Sequence edits to a minibinder against a YCII-related domain-containing protein

The target was a YCII-related domain-containing protein, or possibly one domain of it.

Target sequence: MRVIVMVKATGDSEAGLMPEPEMFEAMGRFNEELMAAGILKAGDGLKPSAHGARVRFDGKSRSVTPGPFGPAEELVAGFWLWEVRDLEEAIDWVKRCPNPMPGPSDIEIRPLYEMEDFGDALPPDVAAQEAEHRRRLDS

Starting binder sequence: MRRRRVTVEEYRRHYRRFLRALREAQERGDEELAQLLKEALWNFGAQPSFSAIEEVWERVERR

Predicted structure:
Amino acid sequence: MRVIVMVKATGDSEAGLMPEPEMFEAMGRFNEELMAAGILKAGDGLKPSAHGARVRFDGKSRSVTPGPFGPAEELVAGFWLWEVRDLEEAIDWVKRCPNPMPGPSDIEIRPLYEMEDFGDALPPDVAAQEAEHRRRLDS
Amino acid sequence: MRRRRVTVEEYRRHYRRFLRALREAQERGDEELAQLLKEALWNFGAQPSFSAIEEVWERVERR
Repeated sequence: MRVIVMVKATGDSEAGLMPEPEMFEAMGRFNEELMAAGILKAGDGLKPSAHGARVRFDGKSRSVTPGPFGPAEELVAGFWLWEVRDLEEAIDWVKRCPNPMPGPSDIEIRPLYEMEDFGDALPPDVAAQEAEHRRRLDS
Repeated sequence: MRRRRVTVEEYRRHYRRFLRALREAQERGDEELAQLLKEALWNFGAQPSFSAIEEVWERVERR
């Protein structure tokens, strides 16, 4: 199963404060373990939300609100995409992750939808189209 | 920026190169370069492909 693993922001990360070298050293070793296990599929760091925007959809209306946003702990500072057996495996790996923030922080794990979640609810031609699309994205 | 997957050994080598450069920049008080290298480690250190690594390294060397 695939999971998105979200490093939640903090007040410090939203202010642009970066970790010290010892945190990066520990994180590098953790990422090596993920890669060696074949778990790490993708990942990126995000800029503070002041660099971003929201677009609100309301009927035909589209309104733009520039960042920053809050509360910081509801925002994302970075993410991974992992391939794991189940949620318990993902939780076990995250427990081994060094804290990426200088103080208390959260890492949120969310399962992605897989075709198995839909069973026979999809028409056969739709299911075949979605499977083909998935293979193209994975290559 | 090109995307290709790197081996664990390639990842380790590139990551250690950036980390060493960060420590050196901090030792000489180059705070602007130290901040740039932290941003690079935050972003590229999470990627299974260091596809932009040479472009980032060229920018580091110009400082």

All structures and binding outcomes described here were computationally predicted, not measured.

Round 1 introduced K38Q, and predicted binding went down. Binder Lys38 had formed a salt bridge with target Glu20. Glutamine stayed against target Met18 and Phe24 and hydrogen-bonded to the Pro19 backbone, but this apparently did not make up for the lost charge pair. The starting design remained the template, the best design so far on which each round was built.

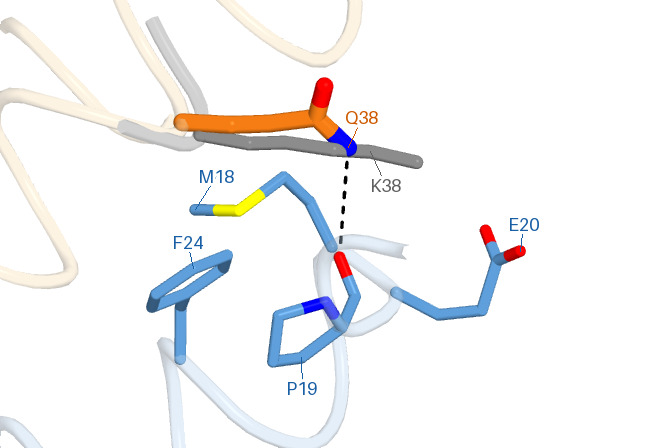
K38Q near target Met18, Pro19, Glu20 and Phe24, with the old side chain gray, the new one orange and target residues blue. The close-ups each come from a single predicted structure, whose polar contacts are dashed; the discussion ignores those that don't recur across predictions.

For L22V, Q35K, W42E and Q47L in round 2, the computed verdict was strongly unfavorable. The variant could not be placed reliably on the target and was dropped. Binder Trp42, on helix 2, had lain among target Met18, Pro19, Phe24, Pro100 and Met101. A carboxylate in that nonpolar pocket was a likely cause, although no edit was isolated.

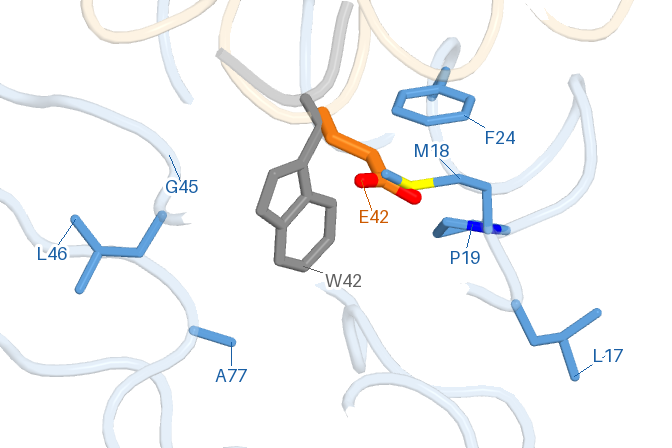
W42E, overlaid on the earlier design's pose, near target Met18, Pro19, Phe24 and Ala77.

Carrying Y11F, Y15W and A46F, the modelled complex of round 3 appeared more stable than the template. On binder helix 1, Phe11 gave up a hydrogen bond to target Asn31 but reached Gly28, while binder Trp15 kept the bond to the target Phe24 backbone and added Met27. On helix 2, binder Phe46 extended to target Val7, Phe79 and Trp80, plausibly filling hydrophobic space that alanine had left empty. All three edits were carried forward, their separate contributions unknown.

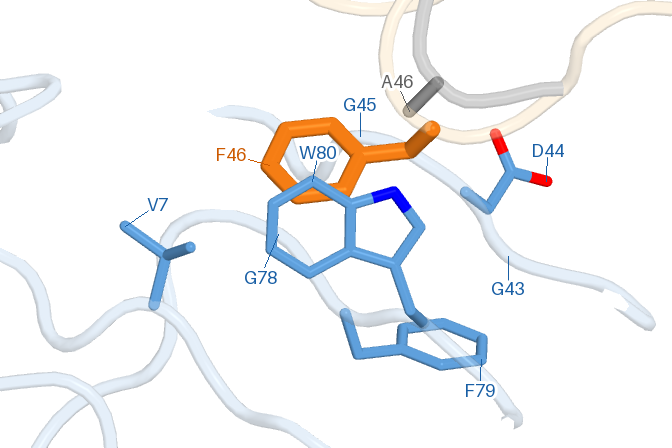
A46F near target Val7, Gly43, Phe79 and Trp80.

Round 4 evaluated Q26W and F46M. This binder was predicted to bind more weakly than the template and was set aside. Binder Trp26 lost the glutamine's hydrogen bond to target Glu20, which also lost its salt bridge. Binder Met46 covered much the same surface as phenylalanine, but without the backbone hydrogen bond to target Gly43. Either edit could have been responsible.

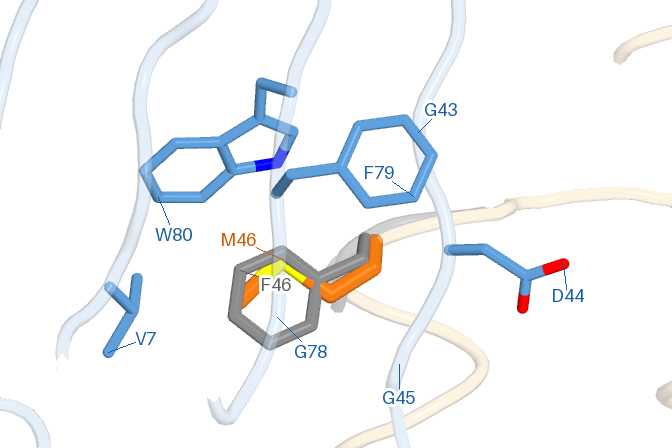
F46M near target Val7, Gly43, Phe79 and Trp80.

Taken alone in round 5, Q47N gave a variant expected to bind more tightly than the template, and it was adopted. Both amides, in the loop after binder helix 2, hydrogen-bonded to target Asp44, and the backbone bond from binder Phe46 to target Gly43 was lost. The contacts did not explain the gain.

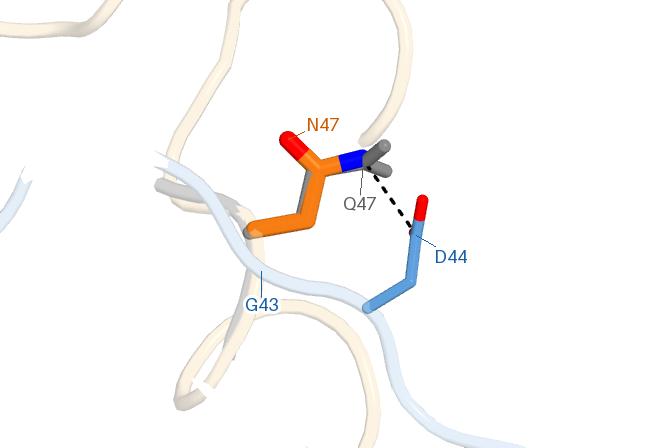
Q47N near target Gly43 and Asp44.

In round 6 the binder was modified through R5L, K38Q and N43R, and its predicted affinity held about steady. Leu5, in the binder's opening loop, settled against target Leu40 and Lys41. Binder Arg43 gained a salt bridge to target Asp44, while the edit at position 38 again removed the one to target Glu20. Gains and losses may have cancelled, and the template was unchanged.

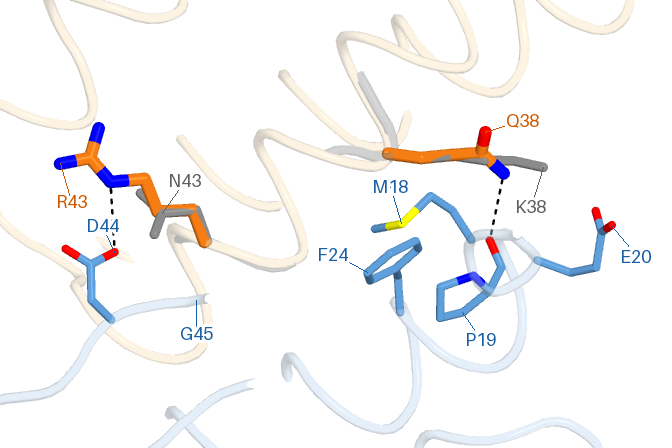
K38Q and N43R near target Met18, Glu20, Phe24 and Asp44.

Round 7 introduced R12H, R23E and L41Y, and predicted binding went down. Binder Arg12 and Arg23, on helix 1, had paired with target Glu32 and Glu25, respectively. The histidine offered a hydrogen bond instead and the glutamate made no lasting contact, whereas binder Tyr41 still met target Phe24. Poorer charge matching with this acidic helix was a reasonable explanation, and the edits were discarded.

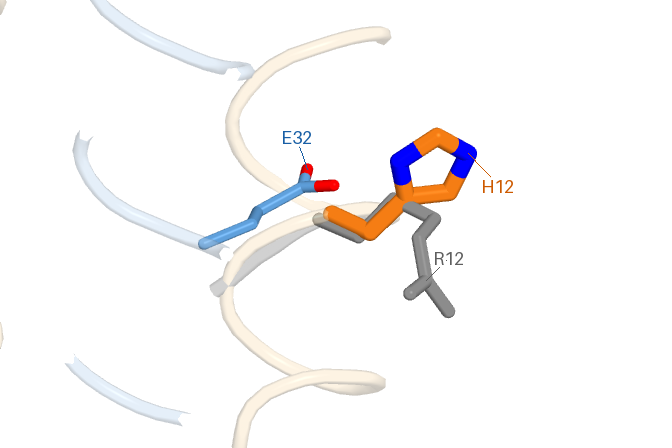
R12H near target Glu32.

For F11Y, R23F, W42V and P48I in round 8, the computed verdict was strongly unfavorable, and none was kept. Binder Val42 touched only target Phe24, leaving most of the tryptophan pocket and losing the hydrogen bond to the target Ala77 backbone. This probably dominated, though binder Phe23 also forfeited a salt bridge and Ile48 lost contact with target Met35. Binder Tyr11 regained its bond to target Asn31.

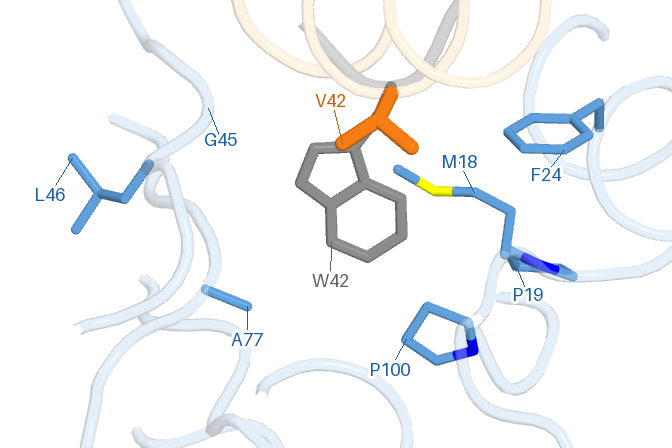
W42V near target Met18, Phe24, Ala77 and Pro100.

Carrying F11A, L22Y and L41Q, the modelled complex of round 9 appeared far less stable than the template, which was retained. Binder Ala11 reached only target Met35, and neighboring binder Trp15 lost its bond to the target Phe24 backbone. Binder Tyr22 and Gln41 kept their predecessors' partners, which pointed tentatively to the missing ring at position 11.

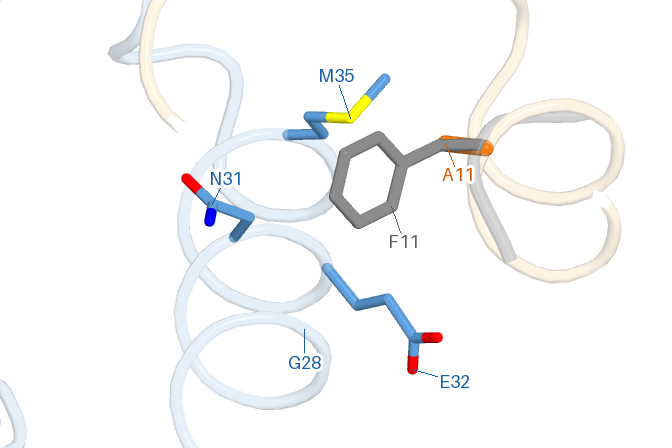
F11A near target Gly28, Asn31, Glu32 and Met35.

Round 10 evaluated N43R by itself. This binder was predicted to bind about as strongly as the template and did not replace it. The helix 2 residue traded a hydrogen bond to the target Gly45 backbone for a salt bridge with Asp44, apparently an even exchange.

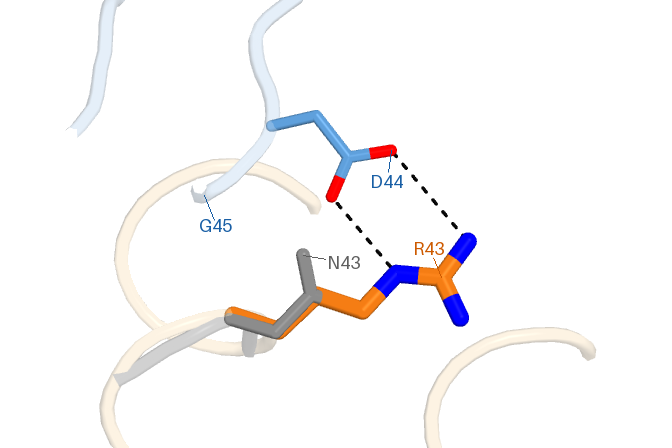
N43R near target Asp44 and Gly45.

Taken together in round 11, R5L, A21L, N43R and E58R gave a variant expected to bind more tightly, and it became the template. Binder Leu5 rested against target Leu40 and Lys41, which arginine had only grazed, and binder Arg43 paired with target Asp44. The backbone bond from binder Phe46 to target Gly43 returned. Binder Leu21 and Arg58 lay outside the interface. Since N43R alone had been neutral, the gain presumably required at least one of the other edits.

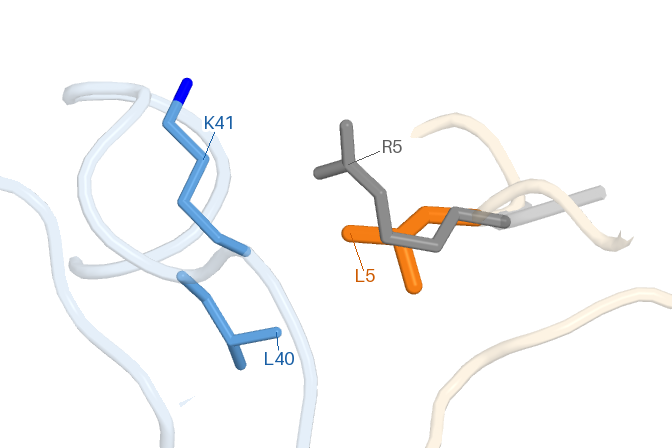
R5L near target Leu40 and Lys41.

In round 12 the binder was modified through F18M and R62A, and its predicted affinity rose. Neither position, on helices 1 and 3 respectively, engaged the target steadily before or after, so the contacts offered no explanation. An effect on the binder's own fold was possible. Both edits were carried forward.

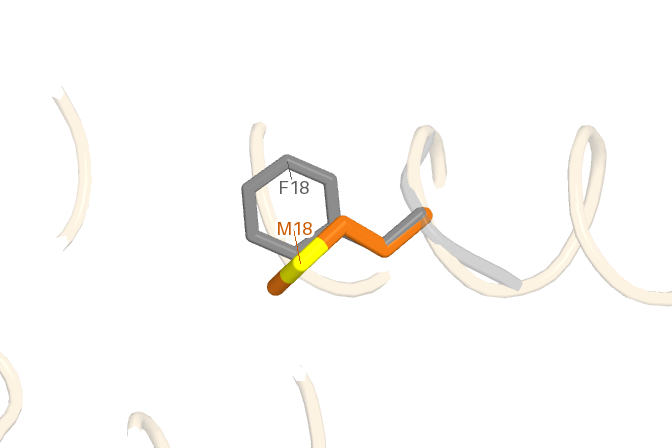
F18M, with no target residue close enough to be drawn.

Round 13 introduced L5V, L41R and N47Q, and predicted binding dropped sharply. No reliable bound arrangement emerged, and the template stood. Earlier designs had docked with binder Gln47, so suspicion fell more on Arg41, which put a charge where leucine had met target Phe24. Shortening binder Leu5 beside target Leu40 may also have contributed.

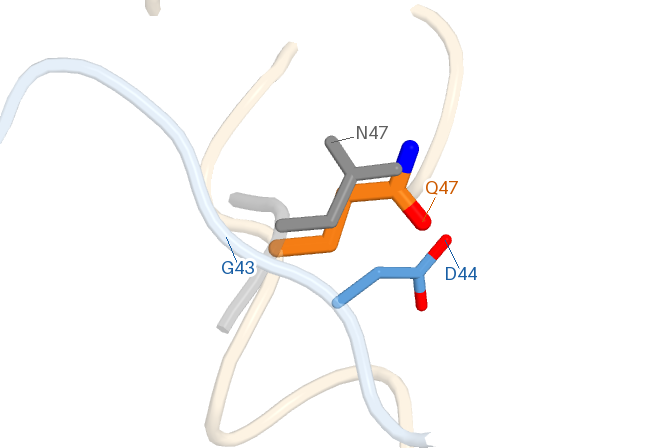
N47Q near target Gly43 and Asp44.

For V8D and F11N in round 14, the computed verdict was strongly unfavorable, and both were rejected. Binder Val8 and Phe11 had together covered the target helix from Gly28 to Ala36. Aspartate only brushed that surface, and asparagine retained just target Met35. The patch seemed to need nonpolar cover, and the new acid may also have been repelled by target Glu32.

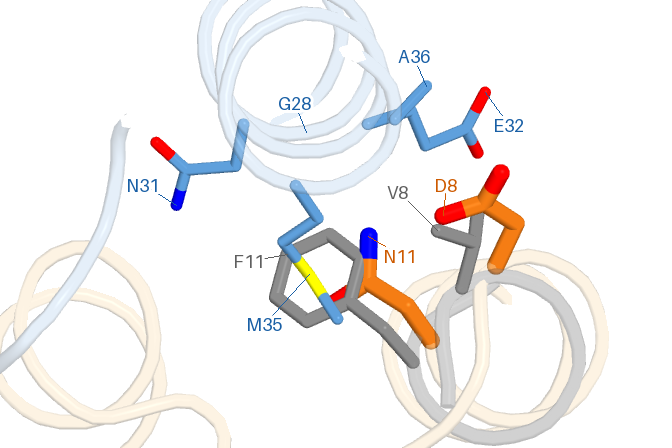
F11N and V8D near target Asn31, Glu32, Met35 and Ala36.

Carrying E39A, the modelled complex of round 15 appeared about as stable as the template, which stayed in place. Binder Glu39, on helix 2, had leaned against target Met18. Alanine scarcely reached it, suggesting that this contact contributed little.

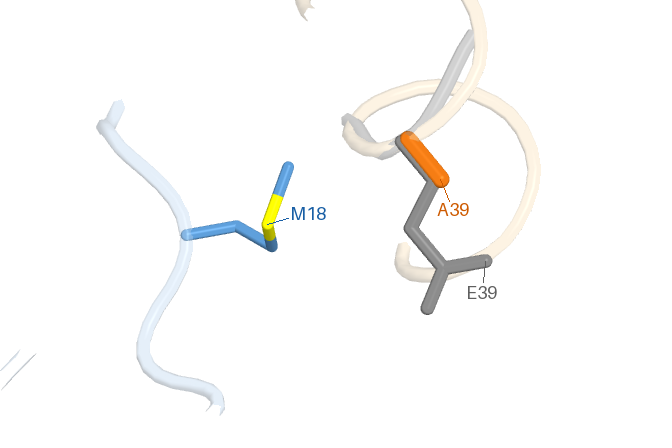
E39A near target Met18.

Round 16 evaluated L5F, R23Y and R43Q. This binder was predicted to bind about as strongly as the template and was not adopted. Binder Tyr23 and Gln43 replaced salt bridges with hydrogen bonds to target Glu25 and Asp44, respectively, and binder Phe5 lay against target Leu40 and Lys41. Neutral donors seemed adequate for these acids, at least in this combination.

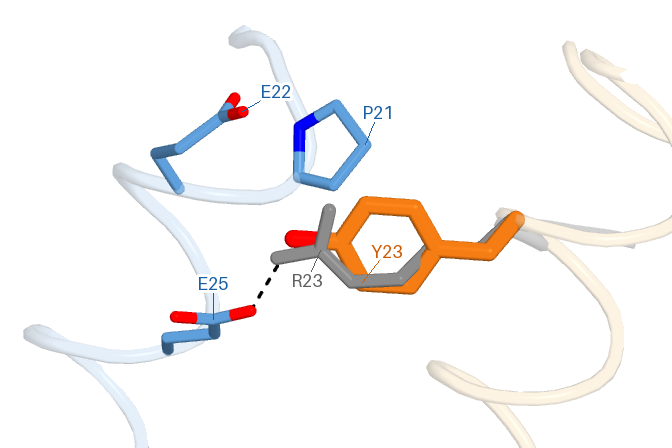
R23Y near target Pro21, Glu22 and Glu25.

Taken together in round 17, Q35R, W42Y and P48W gave a variant expected to bind far less tightly, and it was discarded. Binder Tyr42 kept the bond to the target Ala77 backbone but lost much of the pocket, including Phe24, Pro100 and Met101. Binder Trp48 gained contact with target Asn31 and Leu34, although replacing proline may have disturbed the loop. Binder position 35 was peripheral before and after.

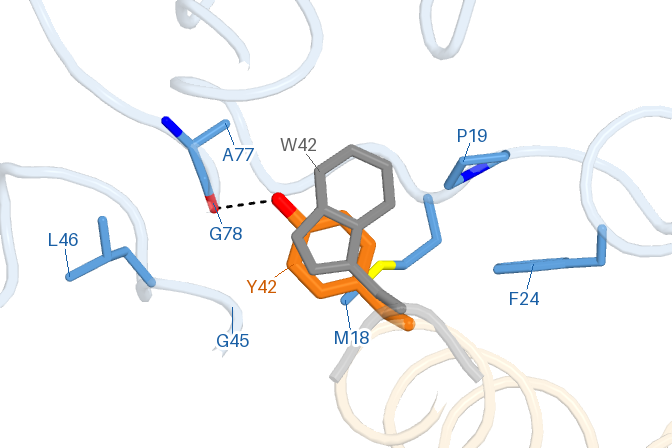
W42Y near target Met18, Pro19, Phe24 and Ala77.

In round 18 the binder was modified through L5Q, W15Y and R43N, and its predicted affinity held about steady, leaving the template unchanged. Binder Tyr15 lost target Met27 but preserved the hydrogen bond to the Phe24 backbone, perhaps the more important interaction. Binder Gln5 and Asn43 bonded to the backbone of target Leu40 and Gly45, and binder Arg3 took over the salt bridge with target Asp44.

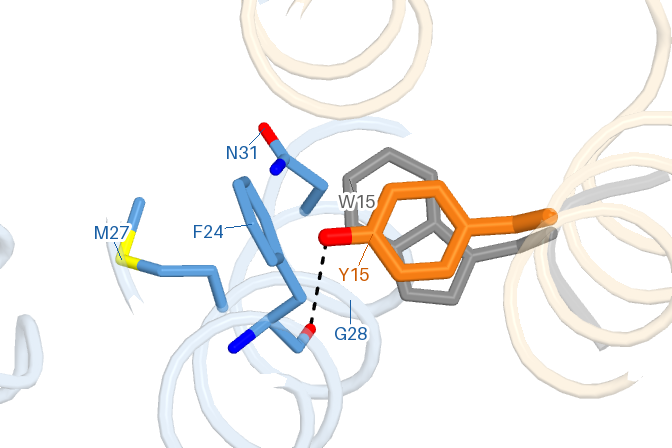
W15Y near target Phe24, Met27, Gly28 and Asn31.

Round 19 introduced Q26L, K38Y and W42Y, and predicted binding went down. Target Glu20 lost both its hydrogen bond from binder Gln26 and its salt bridge from binder Lys38, while tyrosine again reached only part of the tryptophan pocket. Each loss could have contributed, and the edits were not kept.

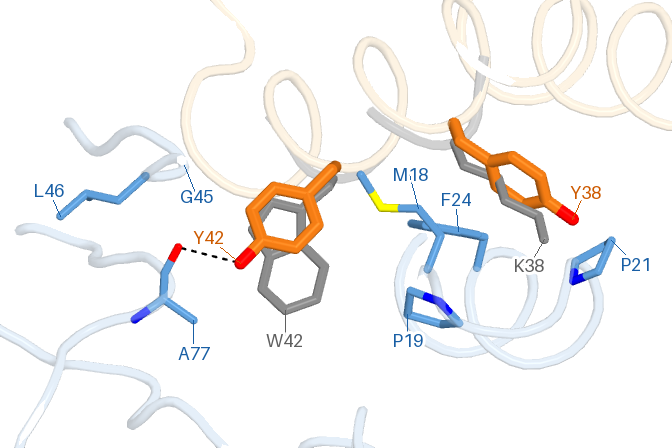
W42Y and K38Y near target Met18, Pro19, Phe24 and Ala77.

The best design overall was the template from round 12, which carried R5L, Y11F, Y15W, F18M, A21L, N43R, A46F, Q47N, E58R and R62A. It was predicted to bind far better than the starting design, with a confidently modelled interface.

Final binder sequence: MRRRLVTVEEFRRHWRRMLRLLREAQERGDEELAQLLKEALWRFGFNPSFSAIEEVWRRVEAR

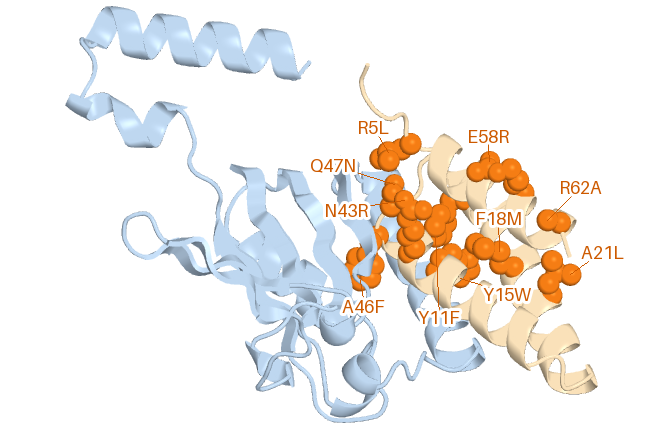
The final complex, with the target pale blue, the binder pale orange and side chains that differ from the start as orange spheres.

The predictions favored a binder with an aromatic core at the interface. On helix 2, Trp42 filled the pocket lined by target Met18, Phe24, Pro100 and Met101, and binder Phe46 met target Val7, Phe79 and Trp80. On helix 1, Val8 and Phe11 covered the surface around target Met35, while an aromatic hydrogen-bond donor at binder position 15 engaged the target Phe24 backbone.

Around this core, the predictions favored basic or hydrogen-bonding partners for the target's acids: binder Lys38 and Gln26 for target Glu20, binder Arg12 for target Glu32, and binder Asn47 rather than glutamine for target Asp44. Binder positions 5, 39 and 43 were tolerant, and position 23 accepted arginine or tyrosine. The changes to avoid, inferred mostly from combined edits, were smaller side chains at binder positions 11 and 42, polar or charged ones at 8 and 41, acids facing the target's glutamates, and loss of the salt bridge to target Glu20.